User: What surface does this minibinder cover? Its target is a CDI immunity protein domain-containing protein from Bacillota, possibly just one domain of it.

Target: MIINNKNKSKIEELLNLYYWVIGDEKLLFVLDKYSNCEGFGVENIWCCFANEFQEWEEDYFGESGVEYYFDYPALEKDCMVILTYKEFYEYLLDFCKKYVEKHSEEKDIIYEYLNNIKVNLNLNL

Starting binder: MLTVEDVDAALEYVLRNGDDLSEEDKMEALAILLKIKEALRVANGEDPETGTYEAWLERRRSR

The two are predicted to dock like this:
């Protein structure tokens, strides 16, 4: 099932589940993966970039973008959220701002990774 | 002994029987169970930082 991008509260709910499970201990590792246009995930919750599929592959979801995928039984059925690079970065930035409020000692490194991600996704923000 | 299948059963129980929980409490319960599932994978010798993600991608590519 693909979640409609007009349902922003549902998207936020699902991304919060993803980052909750990843945990604070893996946040810097995941940001490093994102700076290389690579996803990450653990059992039942996943994130991947469009460049990880070829257009002839069944799971191809476009030339650009980021997919968050939730395998049953993380949700009642398999579910995916597909974001543009801009949407992905905006949600990520919001999460990281909240994280830095509780972990101010990591502010500089977090924002360095965020800038690298923004540059590598060619975003004018 | 606790197994990944036991955790999957608990996840399924929360999904089927969690209607009395607030949405926030339901999501928190799911998240805790998923972290327990990861911990069991690590205890069984799996590498959470590289091995499981690449295996997941290969499963999607192999269809």
């Amino acid at each position: 099932m693909i979640i409609n991008n007009k349902n922003k509260s549902k998207i936020e709910e699902l991304l919060n589940l993803y980052y909750w499970v990843i945990g604070d201990e893996k946040l810097l590792f995941v940001l490093d993966k994102y700076s290389n246009c690579e996803g990450f995930g653990v059992e039942n919750i996943w994130c991947c970039f469009a460049n990880e599929f070829q257009e002839w592959e069944e799971d191809y979801f476009g030339e650009s973008g980021v997919e968050y995928y939730f395998d049953y039984p993380a949700l009642e059925k398999d579910c995916m959220v597909i974001l543009t690079y801009k949407e992905f970065y905006e949600y990520l930035l919001d999460f990281c701002k909240k994280y830095v409020e509780k972990h101010s000692e990591e502010k500089d490194i977090i924002y360095e990774y965020l800038n690298n991600i923004k540059v590598n996704l060619n975003l004018n923000l | 002994m606790l197994t990944v299948e036991d955790v999957d059963a608990a996840l399924e129980y929360v999904l089927r029987n969690g209607d009395d929980l607030s949405e926030e409490d339901k999501m928190e319960a799911l998240a805790i169970l998923l972290k327990i599932k990861e911990a069991l994978r690590v205890a069984n010798g799996e590498d959470p930082e590289t091995g499981t993600y690449e295996a997941w991608l290969e499963r999607r590519r192999s269809r």

Advisor: It covers a helical patch around the target's Trp20 and Val21, an acidic stretch from Glu43 to Asp59 that includes Trp46 and Phe53, and the loop around Pro73. The structures and binding effects described here are all computed, not measured.

User: Take that binder as the reference. What's the verdict on mutating it with Arg16→Leu + Lys37→Met: tighter, looser or the same?

Advisor: Looser, by prediction. The binder's Lys37, on helix 2, forms a salt bridge with target Glu43 and a hydrogen bond with Asn44. Methionine still touches Glu43 but makes neither bond. That seems the likelier cost, since binder Arg16 only grazes target Tyr72, though the mutations aren't separated.

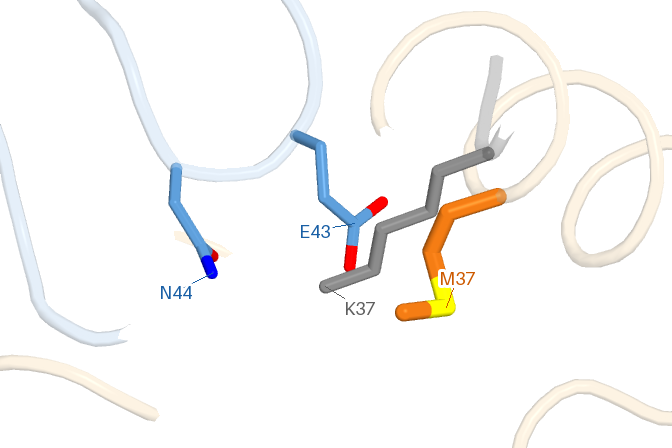
Lys37→Met beside Glu43 and Asn44, with the old side chain gray, the new one orange and target residues blue. Only one of the repeated predictions is pictured each time, with dashes for its possible hydrogen bonds; the text counts only contacts that most of the models share.

User: Does Leu30→Val + Glu38→Met reduce affinity?

Advisor: No, predicted affinity holds about level. On the binder's helix 2, Met38 gives up glutamate's salt bridge with target Lys26 but stays against target Val42, while Val30 settles against target Ala74. Either that bridge is dispensable or other contacts compensate.

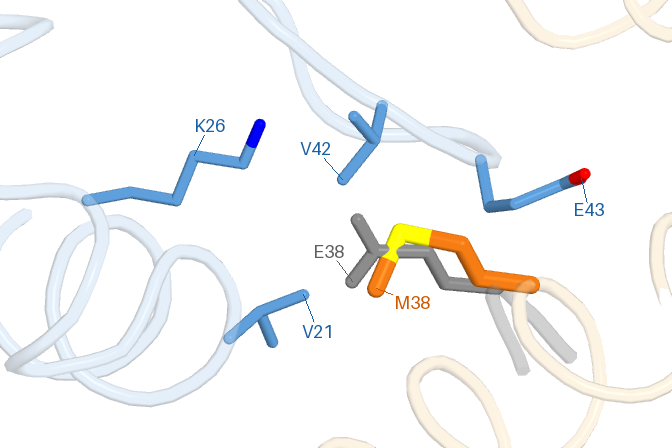
Glu38→Met among target Val21, Lys26, Val42 and Glu43.

User: Is Tyr13→Phe + Glu49→Lys an improvement?

Advisor: No, modelled binding is neither better nor worse. Binder position 13 makes no lasting contact either way, and the loop residue Glu49 only brushes target Phe29 and Phe40, which probably explains why reversing its charge is tolerated.

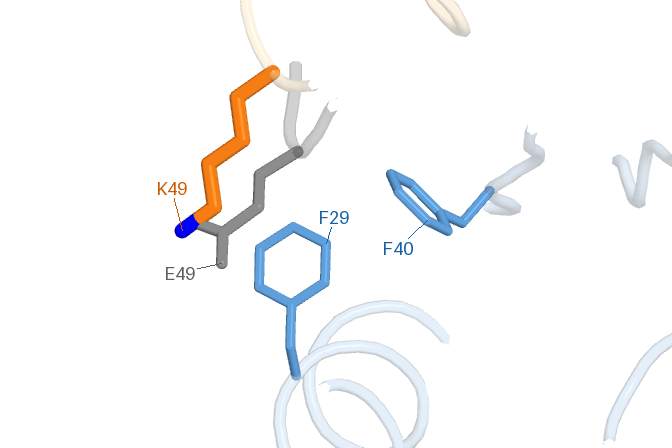
Glu49→Lys near target Phe29 and Phe40.

User: And the verdict on Arg41→Lys + Tyr53→Met?

Advisor: About the same, as computed. Binder Lys41 preserves arginine's salt bridge with target Glu43. On helix 3, Met53 lacks tyrosine's hydrogen bonds to target Glu52 and the Gly39 and Cys47 backbone, yet still lies against Trp46 and Cys48. Filling that space may matter more than bonding there.

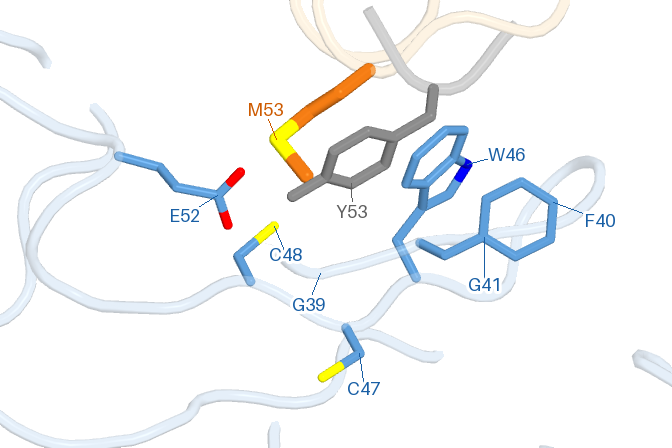
Tyr53→Met beside target Gly39, Trp46, Cys47, Cys48 and Glu52.

User: Does Asp8→Glu + Leu34→Lys weaken binding?

Advisor: Yes, the prediction is far worse, and the mutant finds no reliable placement, so its contacts are unknown. Binder Asp8 is peripheral, but Leu34 nestles among target Val21, Asn44 and Ala74. Burying a charge there is a plausible cause.

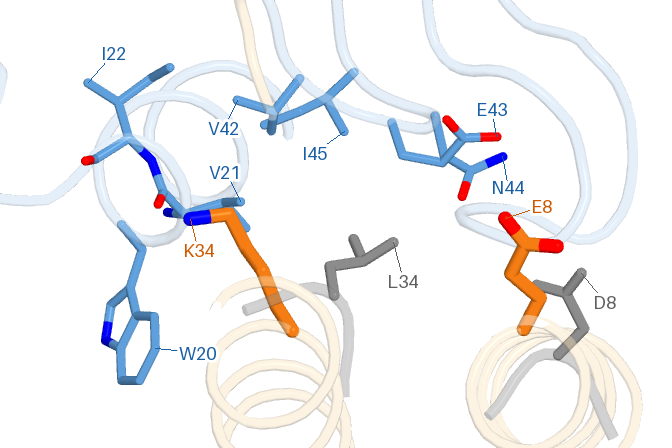
Leu34→Lys + Asp8→Glu laid onto the reference's pose, near target Trp20, Val21 and Asn44.

User: Does Glu28→Lys + Val42→Ile improve binding?

Advisor: Yes, the predicted improvement is large, and this mutant becomes the reference. Binder Glu28 has no stable partner, whereas Lys28 lies against target Trp20, as binder Met27 now does too. Lysine's long chain and positive charge can suit an aromatic ring on an acidic target. Binder position 42 stays out of contact, though an indirect contribution is possible.

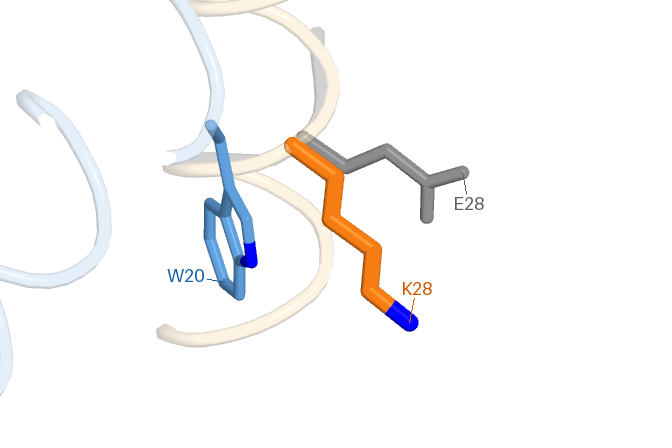
Glu28→Lys beside target Trp20.

User: Tighter, looser or the same with Leu15→Arg + Arg60→His?

Advisor: Much looser, in the prediction. Leu15, on the binder's helix 1, rests on target Pro73, Leu75 and Glu76; arginine stays on that loop and hydrogen-bonds to Pro73's backbone. On helix 3, Arg60 lies across target Phe53 and Tyr69 and pairs with Asp59 and Glu67, while the shorter histidine hardly reaches Asp59. That loss may dominate.

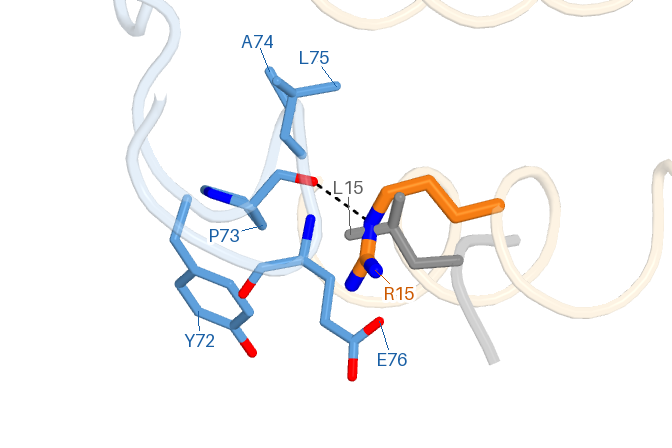
Leu15→Arg against the target loop from Tyr72 to Glu76.

User: Does Leu30→Ile + Ala31→Val lower affinity?

Advisor: Yes, it lowers predicted affinity. Binder Ile30 meets target Ala74, and Val31 adds target Val21 to alanine's contact with Trp20. However, binder Leu34 leaves Ala74, and binder Gly51 loses its backbone hydrogen bond to target Glu43. Extra bulk at 31 may nudge the helix out of place.

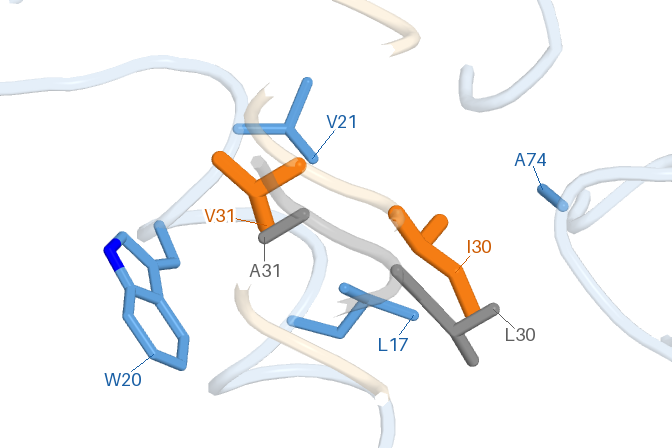
Ala31→Val + Leu30→Ile facing target Leu17, Trp20, Val21 and Ala74.

User: Is Glu23→Gln + Lys28→Glu a step forward?

Advisor: No, it's a large predicted regression. Binder Gln23 replaces an awkward approach to the like-charged target Glu13 with a hydrogen bond, which looks helpful. Glu28 still touches target Trp20, so contact alone seems insufficient. The result fits a preference for positive charge at 28, without isolating it.

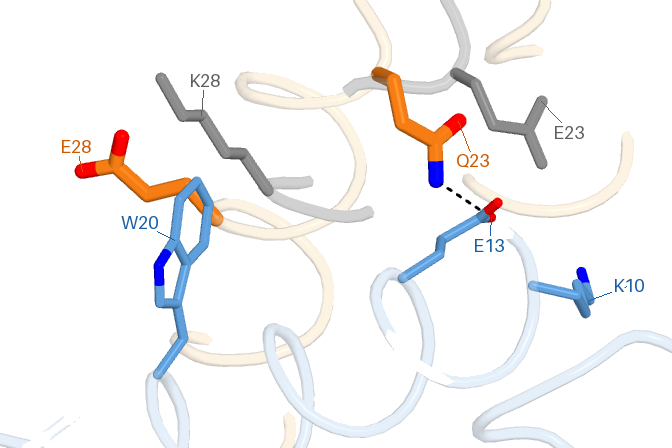
Glu23→Gln + Lys28→Glu near target Lys10, Glu13 and Trp20.

User: What's the verdict on Glu38→Arg + Arg41→Leu?

Advisor: Much looser, as modelled. Binder Arg38 trades target Lys26 for a salt bridge with Glu25 and hydrogen bonds to the Val21 and Ile22 backbone, but binder Lys35 loses its own bridge to Glu25. Leu41 cannot pair with target Glu43, and binder Lys37 loses that pairing too. The new bonds apparently don't repay these losses.

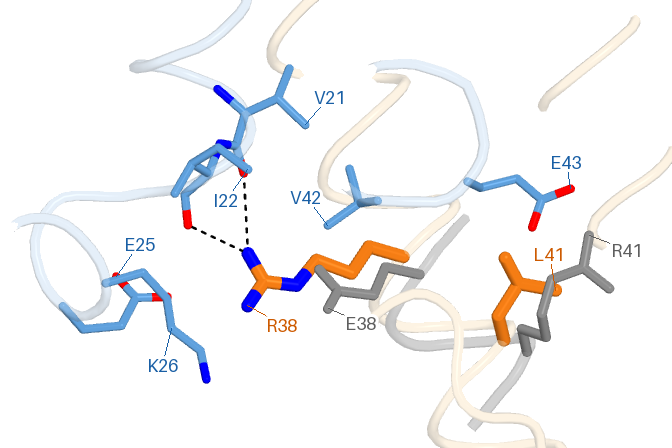
Glu38→Arg + Arg41→Leu near target Val21, Ile22, Glu25, Lys26 and Glu43.

User: Does Glu38→Trp + Trp56→Leu reduce affinity?

Advisor: Yes, predicted affinity falls sharply. On the binder's helix 3, Trp56 spans target Trp46, Cys48 and Tyr69, whereas leucine reaches only Trp46. Binder Trp38 spreads over target Ile22, Phe40 and Val42 but sacrifices the Lys26 salt bridge. Since the Met38 mutant tolerates losing that bridge, the missing ring at 56 or the bulk at 38 is more suspect.

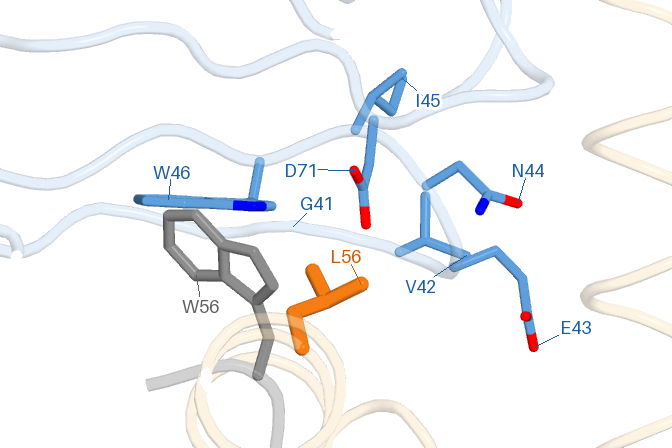
Trp56→Leu near target Trp46 and Asp71.

User: Does Asp8→Glu + Leu57→Lys make a better binder?

Advisor: No, the prediction is much worse. Binder Glu8 loses aspartate's contact with target Pro73. Lys57 swaps leucine's light touch on target Cys48, Glu52 and Phe53 for a salt bridge with target Glu57, while binder Tyr53 slips off target Gly39 and Phe40. Helix 3 may sit less well, but these contacts don't clearly explain so large a drop.

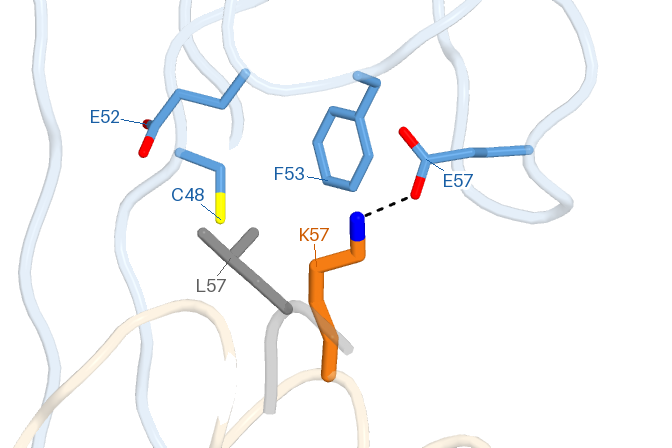
Leu57→Lys near target Cys48, Glu52, Phe53 and Glu57.

User: Your verdict on Leu11→Lys + Leu34→Tyr?

Advisor: Far looser, by prediction. Binder Lys11 abandons leucine's contact with target Pro73 to pair with Glu43, and binder Asp8 and Glu12 also lose their close fit to that loop. Tyr34 keeps target Val21 and Ala74 but exchanges Asn44 for Glu43. Both sites plausibly prefer a medium-sized nonpolar side chain, though either could be responsible.

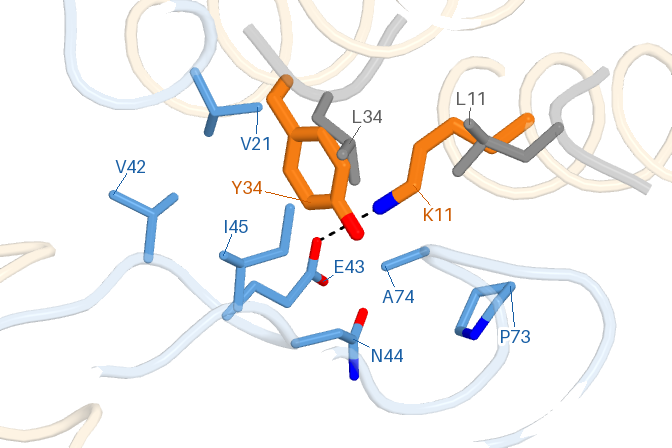
Leu34→Tyr + Leu11→Lys among target Val21, Glu43, Asn44, Pro73 and Ala74.

User: Does Leu57→Phe + Arg60→Gly cost affinity?

Advisor: Yes, a great deal in the prediction, and the binder shifts on the target. Binder Phe57 only skims target Asp59. Gly60 loses all of arginine's salt bridges and aromatic contacts, and glycine also tends to destabilize helices. Together with the His60 mutant, this suggests that Arg60 anchors helix 3.

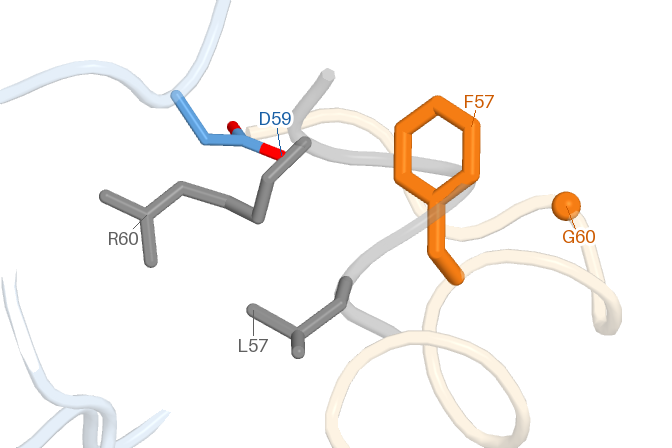
Arg60→Gly + Leu57→Phe near target Asp59, with the old binder laid onto the new pose.

User: Is Glu38→Asp + Arg63→Val an improvement?

Advisor: No, computed binding is far weaker. Binder Asp38 keeps the bridge to target Lys26, but its shorter side chain puts negative charge near target Glu43. Val63, at the binder's tip, loses only a faint contact with target Glu58. Repulsion may contribute, and helix 1 also loses contacts with target Tyr72, Pro73 and Leu75.

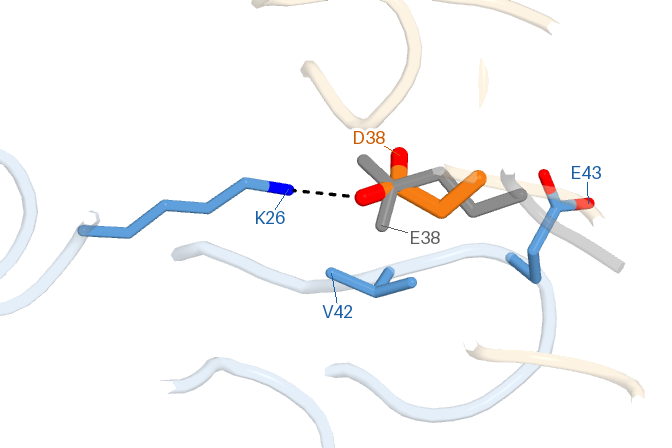
Glu38→Asp beside target Lys26, Val42 and Glu43.

User: Tighter, looser or the same with Lys35→Arg + Arg63→Gln?

Advisor: Essentially the same, as predicted. Binder Arg35 retains lysine's salt bridge with target Glu25 and hydrogen bond to Val21's backbone, and adds one to Ile22's, with no evident net benefit. Position 63 remains marginal. The reference keeps Lys35.

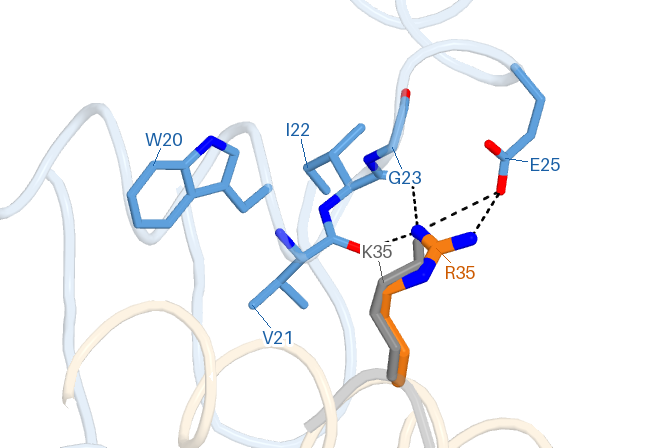
Lys35→Arg near target Trp20, Val21, Ile22 and Glu25.

User: Does Met27→Tyr + Lys35→Arg reduce affinity?

Advisor: No, it raises predicted affinity, and this mutant becomes the reference. On the binder's helix 2, Met27 touches target Leu17, Trp20 and Leu75. Tyrosine gives up Leu17 but extends to Glu13 and Leu14 and hydrogen-bonds to Lys10, so its ring and hydroxyl both find partners. Arg35 bonds as in the previous, neutral mutant, making Tyr27 the likelier source of the gain.

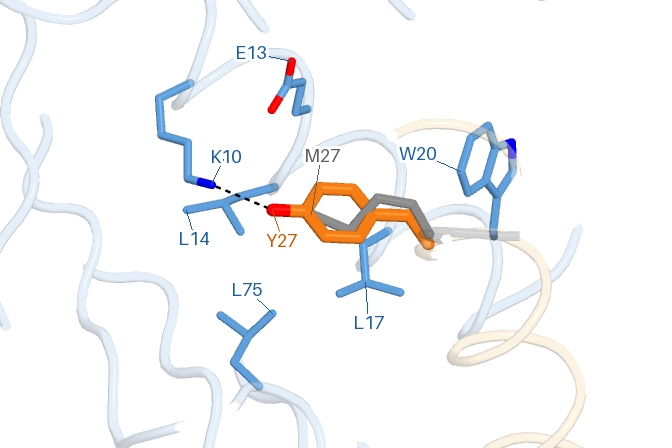
Met27→Tyr among target Lys10, Glu13, Leu14, Leu17, Trp20 and Leu75.

User: Does Tyr27→Met + Ile42→Val improve binding?

Advisor: No, it's a predicted regression. Binder Met27 recovers target Leu17 but loses Glu13, Leu14 and the hydrogen bond to Lys10. Binder position 42 again makes no lasting contact. With Arg35 still present, this supports a role for tyrosine, although Val42 may contribute.

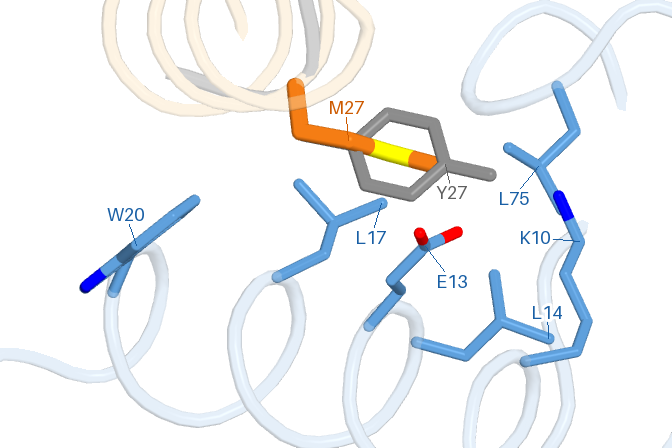
Tyr27→Met among target Lys10, Glu13, Leu14, Leu17, Trp20 and Leu75.

User: Which design comes out best, and what does this target want?

Advisor: The best carries Met27→Tyr + Glu28→Lys + Lys35→Arg + Val42→Ile. Its predicted binding is far better than the starting binder's, with a confidently modelled interface.

Final binder: MLTVEDVDAALEYVLRNGDDLSEEDKYKALAILLRIKEALRIANGEDPETGTYEAWLERRRSR

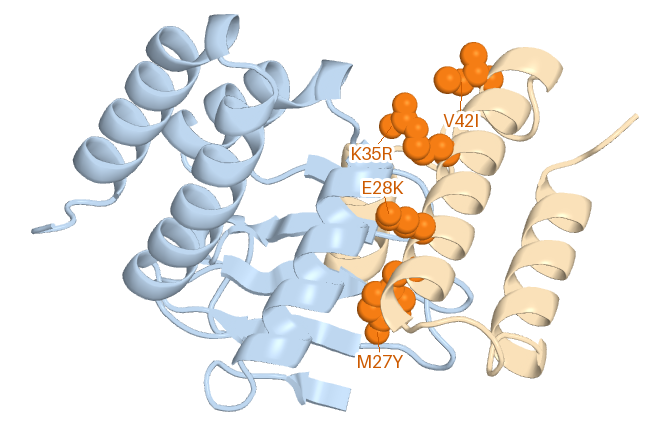
The final complex, with the target pale blue, the binder pale orange and side chains that differ from the start as orange spheres.

Because the mutations come in pairs, preferences at single positions are inferences. On the binder's helix 2, the predictions favor tyrosine at 27 and lysine at 28 around target Trp20, a small residue at 31, and leucine at 34 against target Val21 and Ala74. They favor positive charges at 35, facing target Glu25, and at 37 and 41, facing Glu43. Position 38 accepts glutamate or methionine.

On helix 1, they favor keeping Leu11 and Leu15 against the target's Pro73 loop. On helix 3, they favor tyrosine or methionine at 53, Trp56 over target Trp46 and Tyr69, leucine at 57, and Arg60 reaching target Phe53 and Asp59.

They argue against charging the binder's interface leucines, shrinking Trp56 or Arg60, restoring an acid at 28, or putting aspartate, arginine or tryptophan at 38. Several mutants gain a salt bridge or hydrogen bond and still fare much worse in the predictions, so a new bond is best judged alongside the contacts it displaces.